# Minibinder variants against a bacterial carrier domain-containing protein

The target was a carrier domain-containing protein from bacteria.

Target sequence: MISDKLKKSILKTLELEDWDIRDETTADQIPGWDSLNHVRVIMDVEKAYSVRLKGLEILKLKNIGELQRLVDSKHG

Starting binder sequence: SLVMMIKNYVLKLIDGIRLAARKDFPEHAEYYEELLEDLLEAAKEADEPDPKLKRSTIRLAKKALRMVRRYLRRARRAAEAANQ

A model of the two together, with the target as the first chain:
């Protein structure tokens, strides 16, 4: 289940309101998640969670639910 | 395959690097460099049965690194000039 913290970070970076992000939602499905904004979203998530994500970890993510689990795994 | 996934992600990052340079987003350049260094090493270490795919992926990642490093050098010179 995706936390409000993660949803708000993504929506703020992409300048979206009330877009329904779900566990199975992929980056391609979210308006504005393009090549430039991809890094902006990840950087803002890293800042919000005070974590660092590796390129191999990011490229393997299938959906936002996996992003939530990844940041949770580092937030110890 | 992992190498094909790396190649596809590097292509996406190249597109983002071009856009970030055009908009003068130097803080993003350091982040691209970190990602690409990780991906380059992963491509070199992968057990890819297709040697042409492996070589082309490594070449592409190195190209992306040259792009972002050129931008970083420009950004560092601008910062040094402002500090004088």
């Amino acid at each position: 289940m995706i936390s409000d913290k993660l949803k708000k970070s993504i929506l703020k970076t992409l300048e979206l309101e009330d877009w329904d992000i779900r566990d199975e939602t992929t980056a391609d499905q979210i308006p504005g998640w393009d090549s430039l904004n991809h890094v902006r979203v990840i950087m803002d998530v890293e800042k919000a969670y005070s974590v660092r994500l590796k390129g191999l970890e990011i490229l393997k993510l299938k959906n936002i639910g996996e992003l939530q689990r990844l940041v949770d795994s580092k937030h110890g | 395959s992992l190498v094909m996934m790396i190649k596809n992600y590097v292509l996406k990052l190249i597109d983002g690097i071009r856009l970030a340079a055009r908009k003068d987003f130097p803080e993003h350049a350091e982040y691209y460099e970190e990602l690409l260094e990780d991906l380059l090493e992963a491509a070199k270490e992968a057990d890819e049965p297709d040697p042409k795919l492996k070589r082309s992926t490594i070449r592409l990642a190195k190209k992306a690194l040259r792009m972002v490093r050129r931008y970083l050098r420009r950004a560092r010179r601008a910062a040094e000039a402002a500090n004088q």

All structures and outcomes here were predicted by a structural model, and none was verified by measurement.

## Binder contacts around target His38 and Gly55

Introducing Ile6 to Asp and Leu39 to Val gave no shift in predicted binding from the starting design, which remained the template, the best design so far. In the binder's first helix, Ile6 had rested against target Leu56, whereas Asp6 found no steady partner. In its second helix, the shorter Val39 only grazed target Gly55. The binder shifted, losing its Met5 and Lys12 contacts but bringing Leu13 against target Ile58 and Leu59, which may have compensated.

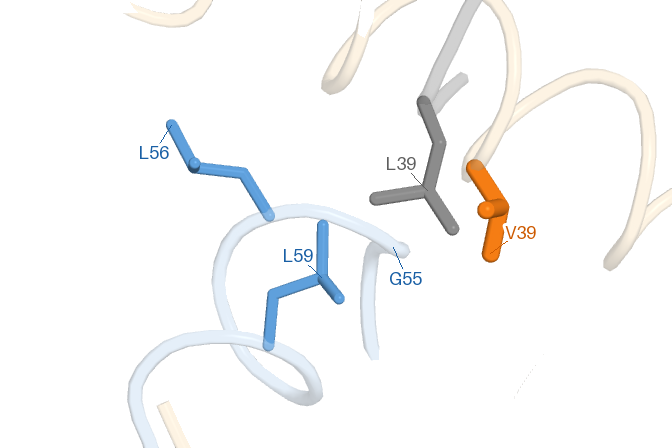
Leu39 to Val, with the old side chain gray, the new one orange, and target Gly55, Leu56 and Leu59 blue. In every panel, a dashed line is a polar contact in that particular model; the description keeps to bonds found in a majority of the models.

The Tyr9 to Gln mutant was predicted to perform far worse than the template. Tyr9, in the first helix, had hydrogen-bonded to target His38 and lain against His38, Ile58 and Leu59. With glutamine, the binder could not be placed reliably, suggesting that a flexible amide was no substitute for the large ring.

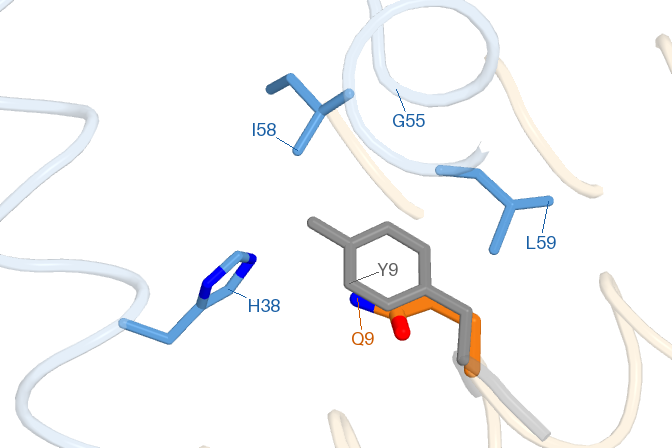
Tyr9 to Gln, with target His38, Ile58 and Leu59.

Relative to the template, Tyr32 to Phe with Leu39 to Gly made the modelled interaction neither stronger nor weaker, and neither edit was kept. Phe32, in the second helix, retained the contact with target Val39 and added Leu36, while Gly39 lost touch with target Gly55. Either the leucine contributed little or the two edits offset each other.

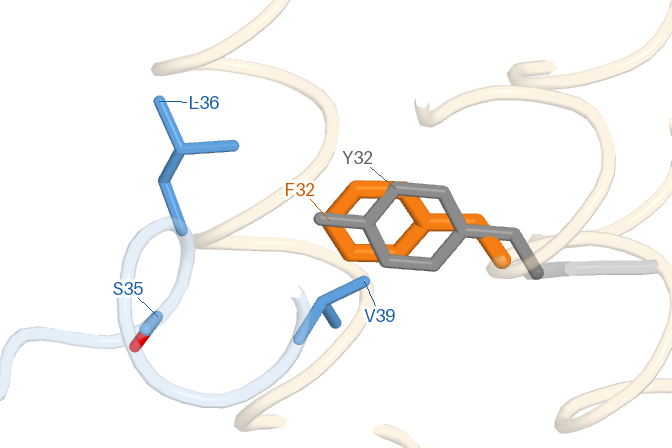
Tyr32 to Phe, with target Ser35, Leu36 and Val39.

The takeaway for Leu39 to Lys was that predicted binding deteriorated sharply. The leucine had sat against target Gly55, and the mutant yielded no dependable arrangement of the complex. A charge was probably costly to accommodate beside this largely nonpolar stretch of the target.

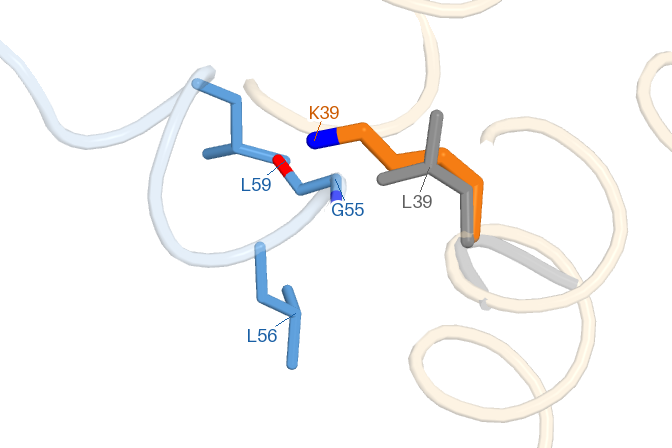
Leu39 to Lys, laid onto the template's pose, with target Gly55, Leu56 and Leu59.

Carrying Tyr9 to Leu and Lys23 to Asp, the binder was impaired in computed binding relative to the template. Leu9 still reached target Leu59 but no longer His38 or Ile58. At the far end of the first helix, Asp23 gave up the lysine's contact with target Leu36, and binder Phe25 lost that partner too. Either edit could have been responsible.

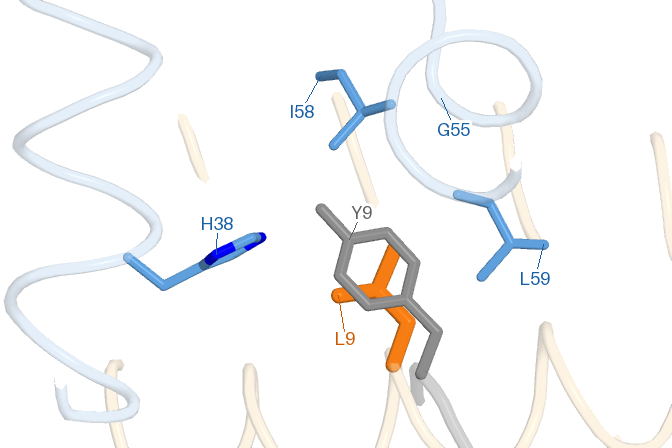
Tyr9 to Leu, with target His38, Ile58 and Leu59.

## The target helix from Ser35 to Glu46

In the model, His28 to Pro with Tyr31 to Arg appeared to leave the binder far better at binding, and this mutant became the template. Both positions lay in the second helix. Tyr31 had hydrogen-bonded to target Glu46; Arg31 formed a salt bridge there, added a hydrogen bond to the backbone of target Leu53, and stayed against Val39 and Met43. Those gains may have outweighed its closeness to the like-charged target Arg52. Pro28 touched the target only lightly, where histidine had leaned on Arg40 and Met43. Proline often suits the start of a helix, so it may also have helped.

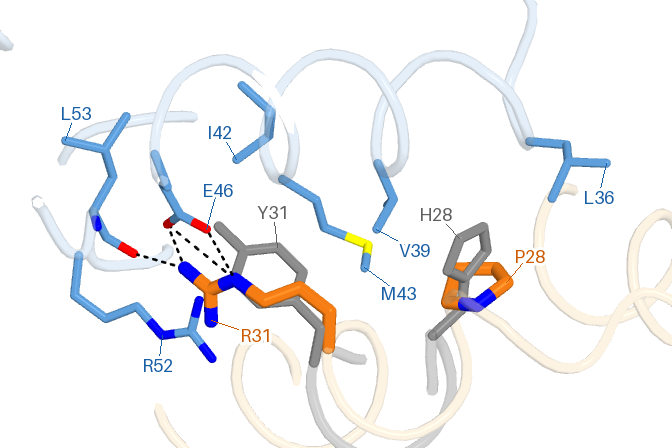
Tyr31 to Arg and His28 to Pro, with target Val39, Met43, Glu46, Arg52 and Leu53.

Introducing Gly16 to Trp brought a large decline in predicted binding. This first-helix glycine had just brushed target Ser35 and Leu36. Tryptophan pressed against both, but binder Asp15 lost its hydrogen bond to target Ser35, and binder Tyr9 and Lys12 lost contact with target Ile58 and His38, respectively. The bulky ring probably wedged apart closely fitted surfaces.

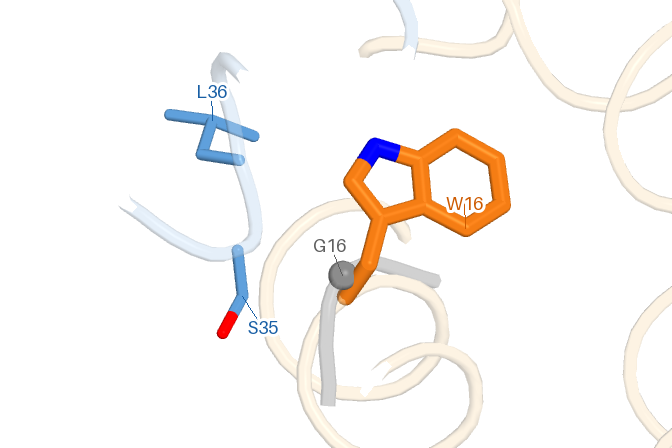
Gly16 to Trp, with target Ser35 and Leu36.

The mutant combining Arg31 to Tyr and Thr57 to Ile performed worse than the template in the model. Tyr31 still touched target Val39, Met43 and Glu46, but without the salt bridge or the bond to the Leu53 backbone. Binder position 57, in the third helix, had no lasting target contact before or after. Losing arginine was therefore the likelier cause, although it was not tested alone.

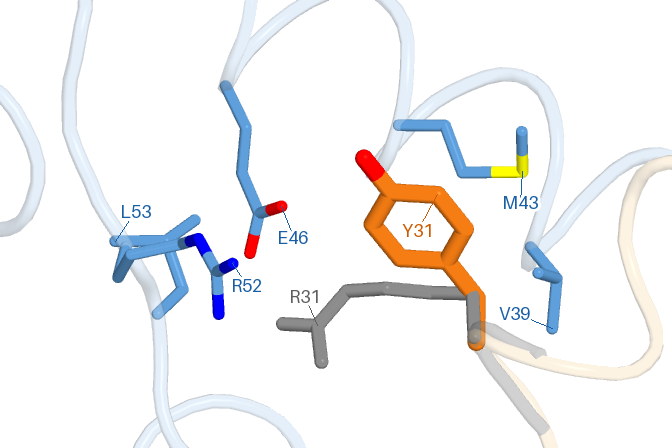
Arg31 to Tyr, with target Val39, Met43, Glu46 and Leu53.

Relative to the template, Lys12 to Tyr made the predicted interaction stronger, and the edit was carried forward. In the first helix, lysine had touched only target His38. Tyrosine also covered Ser35 and hydrogen-bonded to the backbone of target Asp34. The backbone of binder Gly16 gained a hydrogen bond to target Ser35, suggesting a closer local fit, although binder Tyr9 slipped off target Ile58.

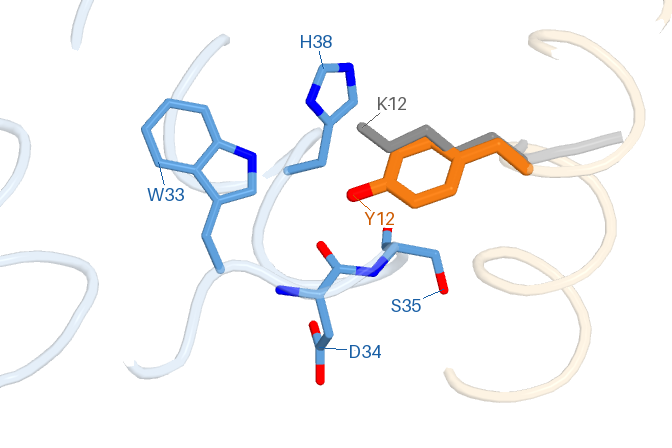
Lys12 to Tyr, with target Asp34, Ser35 and His38.

For Tyr9 to Phe with Leu39 to Asp, the takeaway was that modelled binding deteriorated. Phe9 lay against target Ile58 and Leu59 but lacked the hydroxyl that had bonded to His38. Asp39 only skimmed target Gly55 and Leu59, placing a charge where lysine had also fared poorly. Both edits plausibly carried a cost.

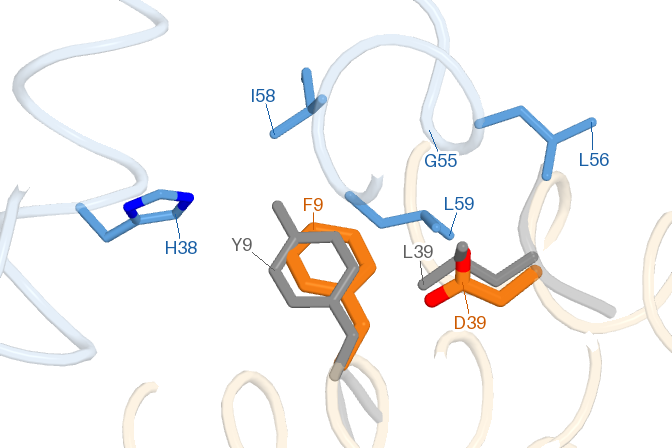
Tyr9 to Phe and Leu39 to Asp, with target His38, Gly55, Ile58 and Leu59.

Carrying Tyr12 to Met and Arg31 to Asp, the binder was expected to bind less well than the template. Met12 stayed against target Ser35 and His38 but dropped the bond to Asp34. Asp31 retained contact with target Met43, lost the Leu53 bond, and set a negative charge beside target Glu46. Trading attraction for repulsion seemed the likelier source of the loss.

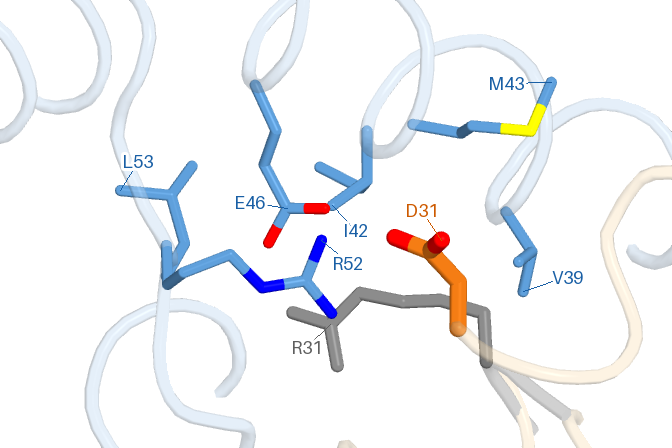
Arg31 to Asp, with target Met43, Glu46, Arg52 and Leu53.

## The patches at target Leu56 and Leu36

In the model, Asp38 to Gln with Ala42 to Asn appeared to leave the binder better at binding, and both second-helix edits entered the template. Gln38 preserved the hydrogen bond to the backbone of target Gly55 but no longer lay against Lys54. Asn42 met target Leu56, as alanine had. Binder Met5 and Ile6 picked up target Lys60 and Leu56, respectively, so this end may have seated better. The contacts at the edited positions did not themselves explain the gain.

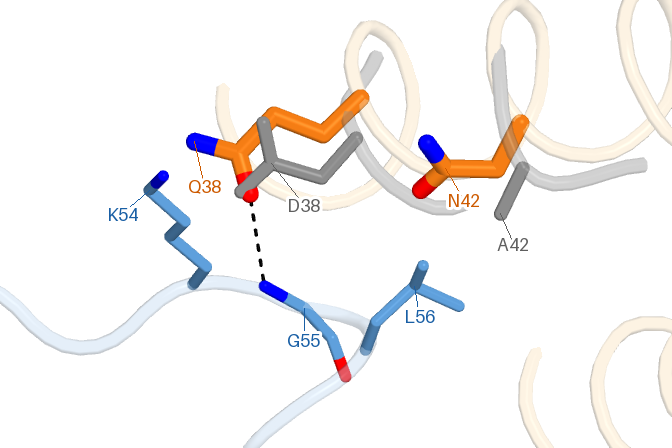
Asp38 to Gln and Ala42 to Asn, with target Lys54, Gly55 and Leu56.

Introducing Phe25 to Ala and Tyr32 to Met improved predicted binding, and the pair was kept. Ala25, in the loop between the first two helices, held on to target Leu36 but not Arg40. Met32 gave up tyrosine's hydrogen bond to the target Ser35 backbone and touched Leu36 as well as Val39. Binder Lys23 and Pro28 also settled against target Leu36. Slimmer side chains may have let the binder close around that leucine, though neither edit was isolated.

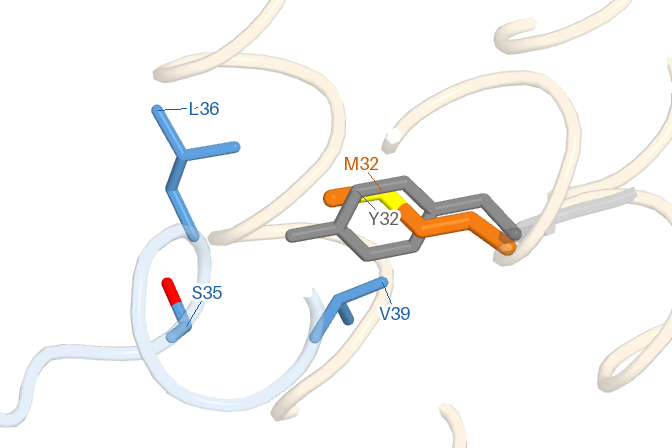
Tyr32 to Met, with target Ser35, Leu36 and Val39.

## Target His38 and the interface margins

The mutant with Tyr9 to His and Glu27 to Val was predicted to perform worse than the template. His9 touched target His38 and Leu59 but lost the hydrogen bond and the reach to Ile58. In the second helix, Val27 lost only a faint contact with target Met43. Binder Lys23, Ala25 and Pro28 also left target Leu36, and new polar bonds to target Asp34 and Arg40 apparently did not compensate.

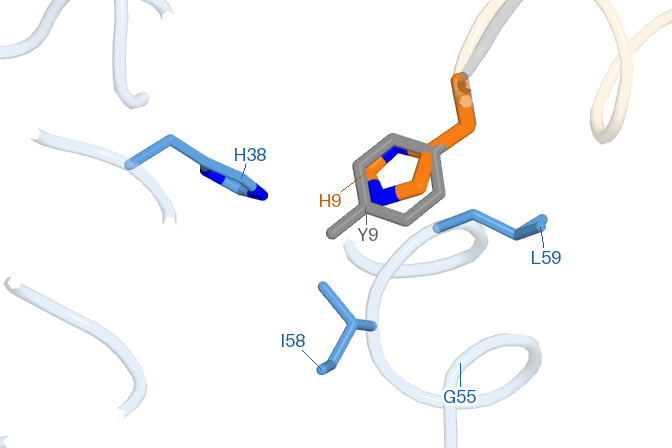
Tyr9 to His, with target His38, Ile58 and Leu59.

Relative to the template, Tyr12 to Met alone made the computed interaction neither stronger nor weaker, so tyrosine stayed. Methionine covered target Ser35 and His38 without bonding to Asp34, suggesting that surface coverage mattered more than that hydrogen bond. This also pointed to binder Asp31 as the problem in the earlier pairing with Met12.

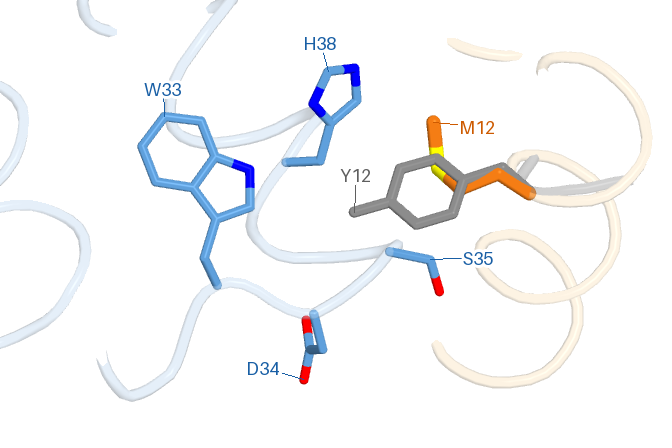
Tyr12 to Met, with target Asp34, Ser35 and His38.

The takeaway for Asp24 to Asn with Tyr71 to Phe was that predicted binding held steady, and neither edit was kept. Binder positions 24, in the loop, and 71, in the third helix, had no consistent target contact in either form. Binder Lys23 came off target Leu36 at no evident cost.

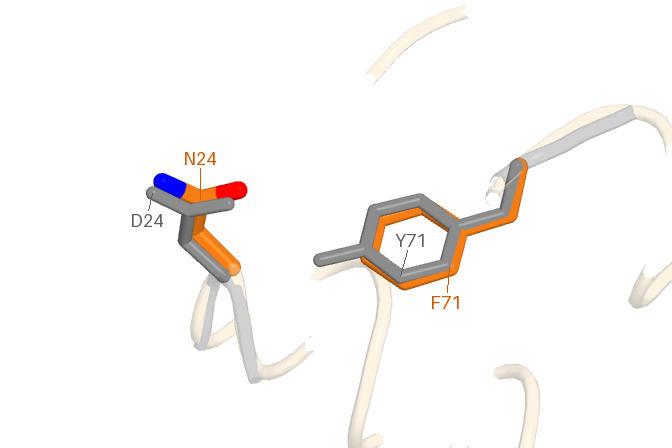
Asp24 to Asn and Tyr71 to Phe, with no target residue near enough to draw.

## The whole interface

The best design overall carried Lys12 to Tyr, Phe25 to Ala, His28 to Pro, Tyr31 to Arg, Tyr32 to Met, Asp38 to Gln and Ala42 to Asn. It was predicted to bind far better than the starting design, with a confidently modelled interface.

Final binder sequence: SLVMMIKNYVLYLIDGIRLAARKDAPEPAERMEELLEQLLENAKEADEPDPKLKRSTIRLAKKALRMVRRYLRRARRAAEAANQ

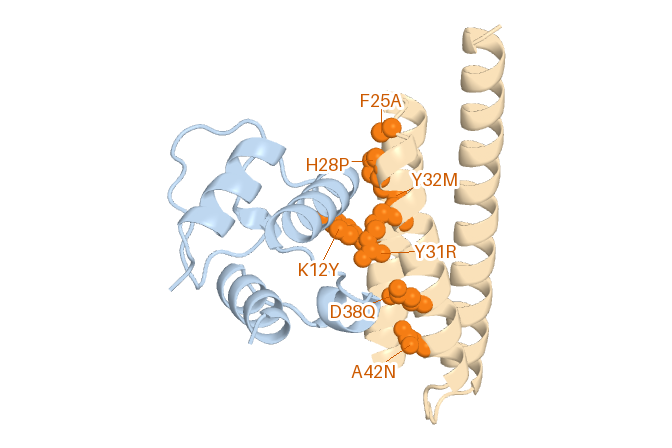
The final complex, with the target pale blue, the binder pale orange, and side chains that differ from the start as orange spheres.

On the binder's first helix, the predictions favored tyrosine at position 9, bonding to target His38 while covering Ile58 and Leu59. Every mutant that replaced it fared worse, although only glutamine was tried alone. Position 12 suited tyrosine or methionine across target Ser35 and His38, and glycine at 16 appeared to allow a close approach.

On the second helix, the predictions favored arginine at 31, within reach of target Glu46 and the Leu53 backbone. Nonpolar, nonaromatic side chains at binder positions 25, 28 and 32 suited the patch around target Leu36, and neutral amides at 38 and 42 suited target Gly55 and Leu56. All of these came from paired edits. The modelled results argued against bulk at binder position 16, a negative charge at 31, and a charge at 39, most clearly that of lysine.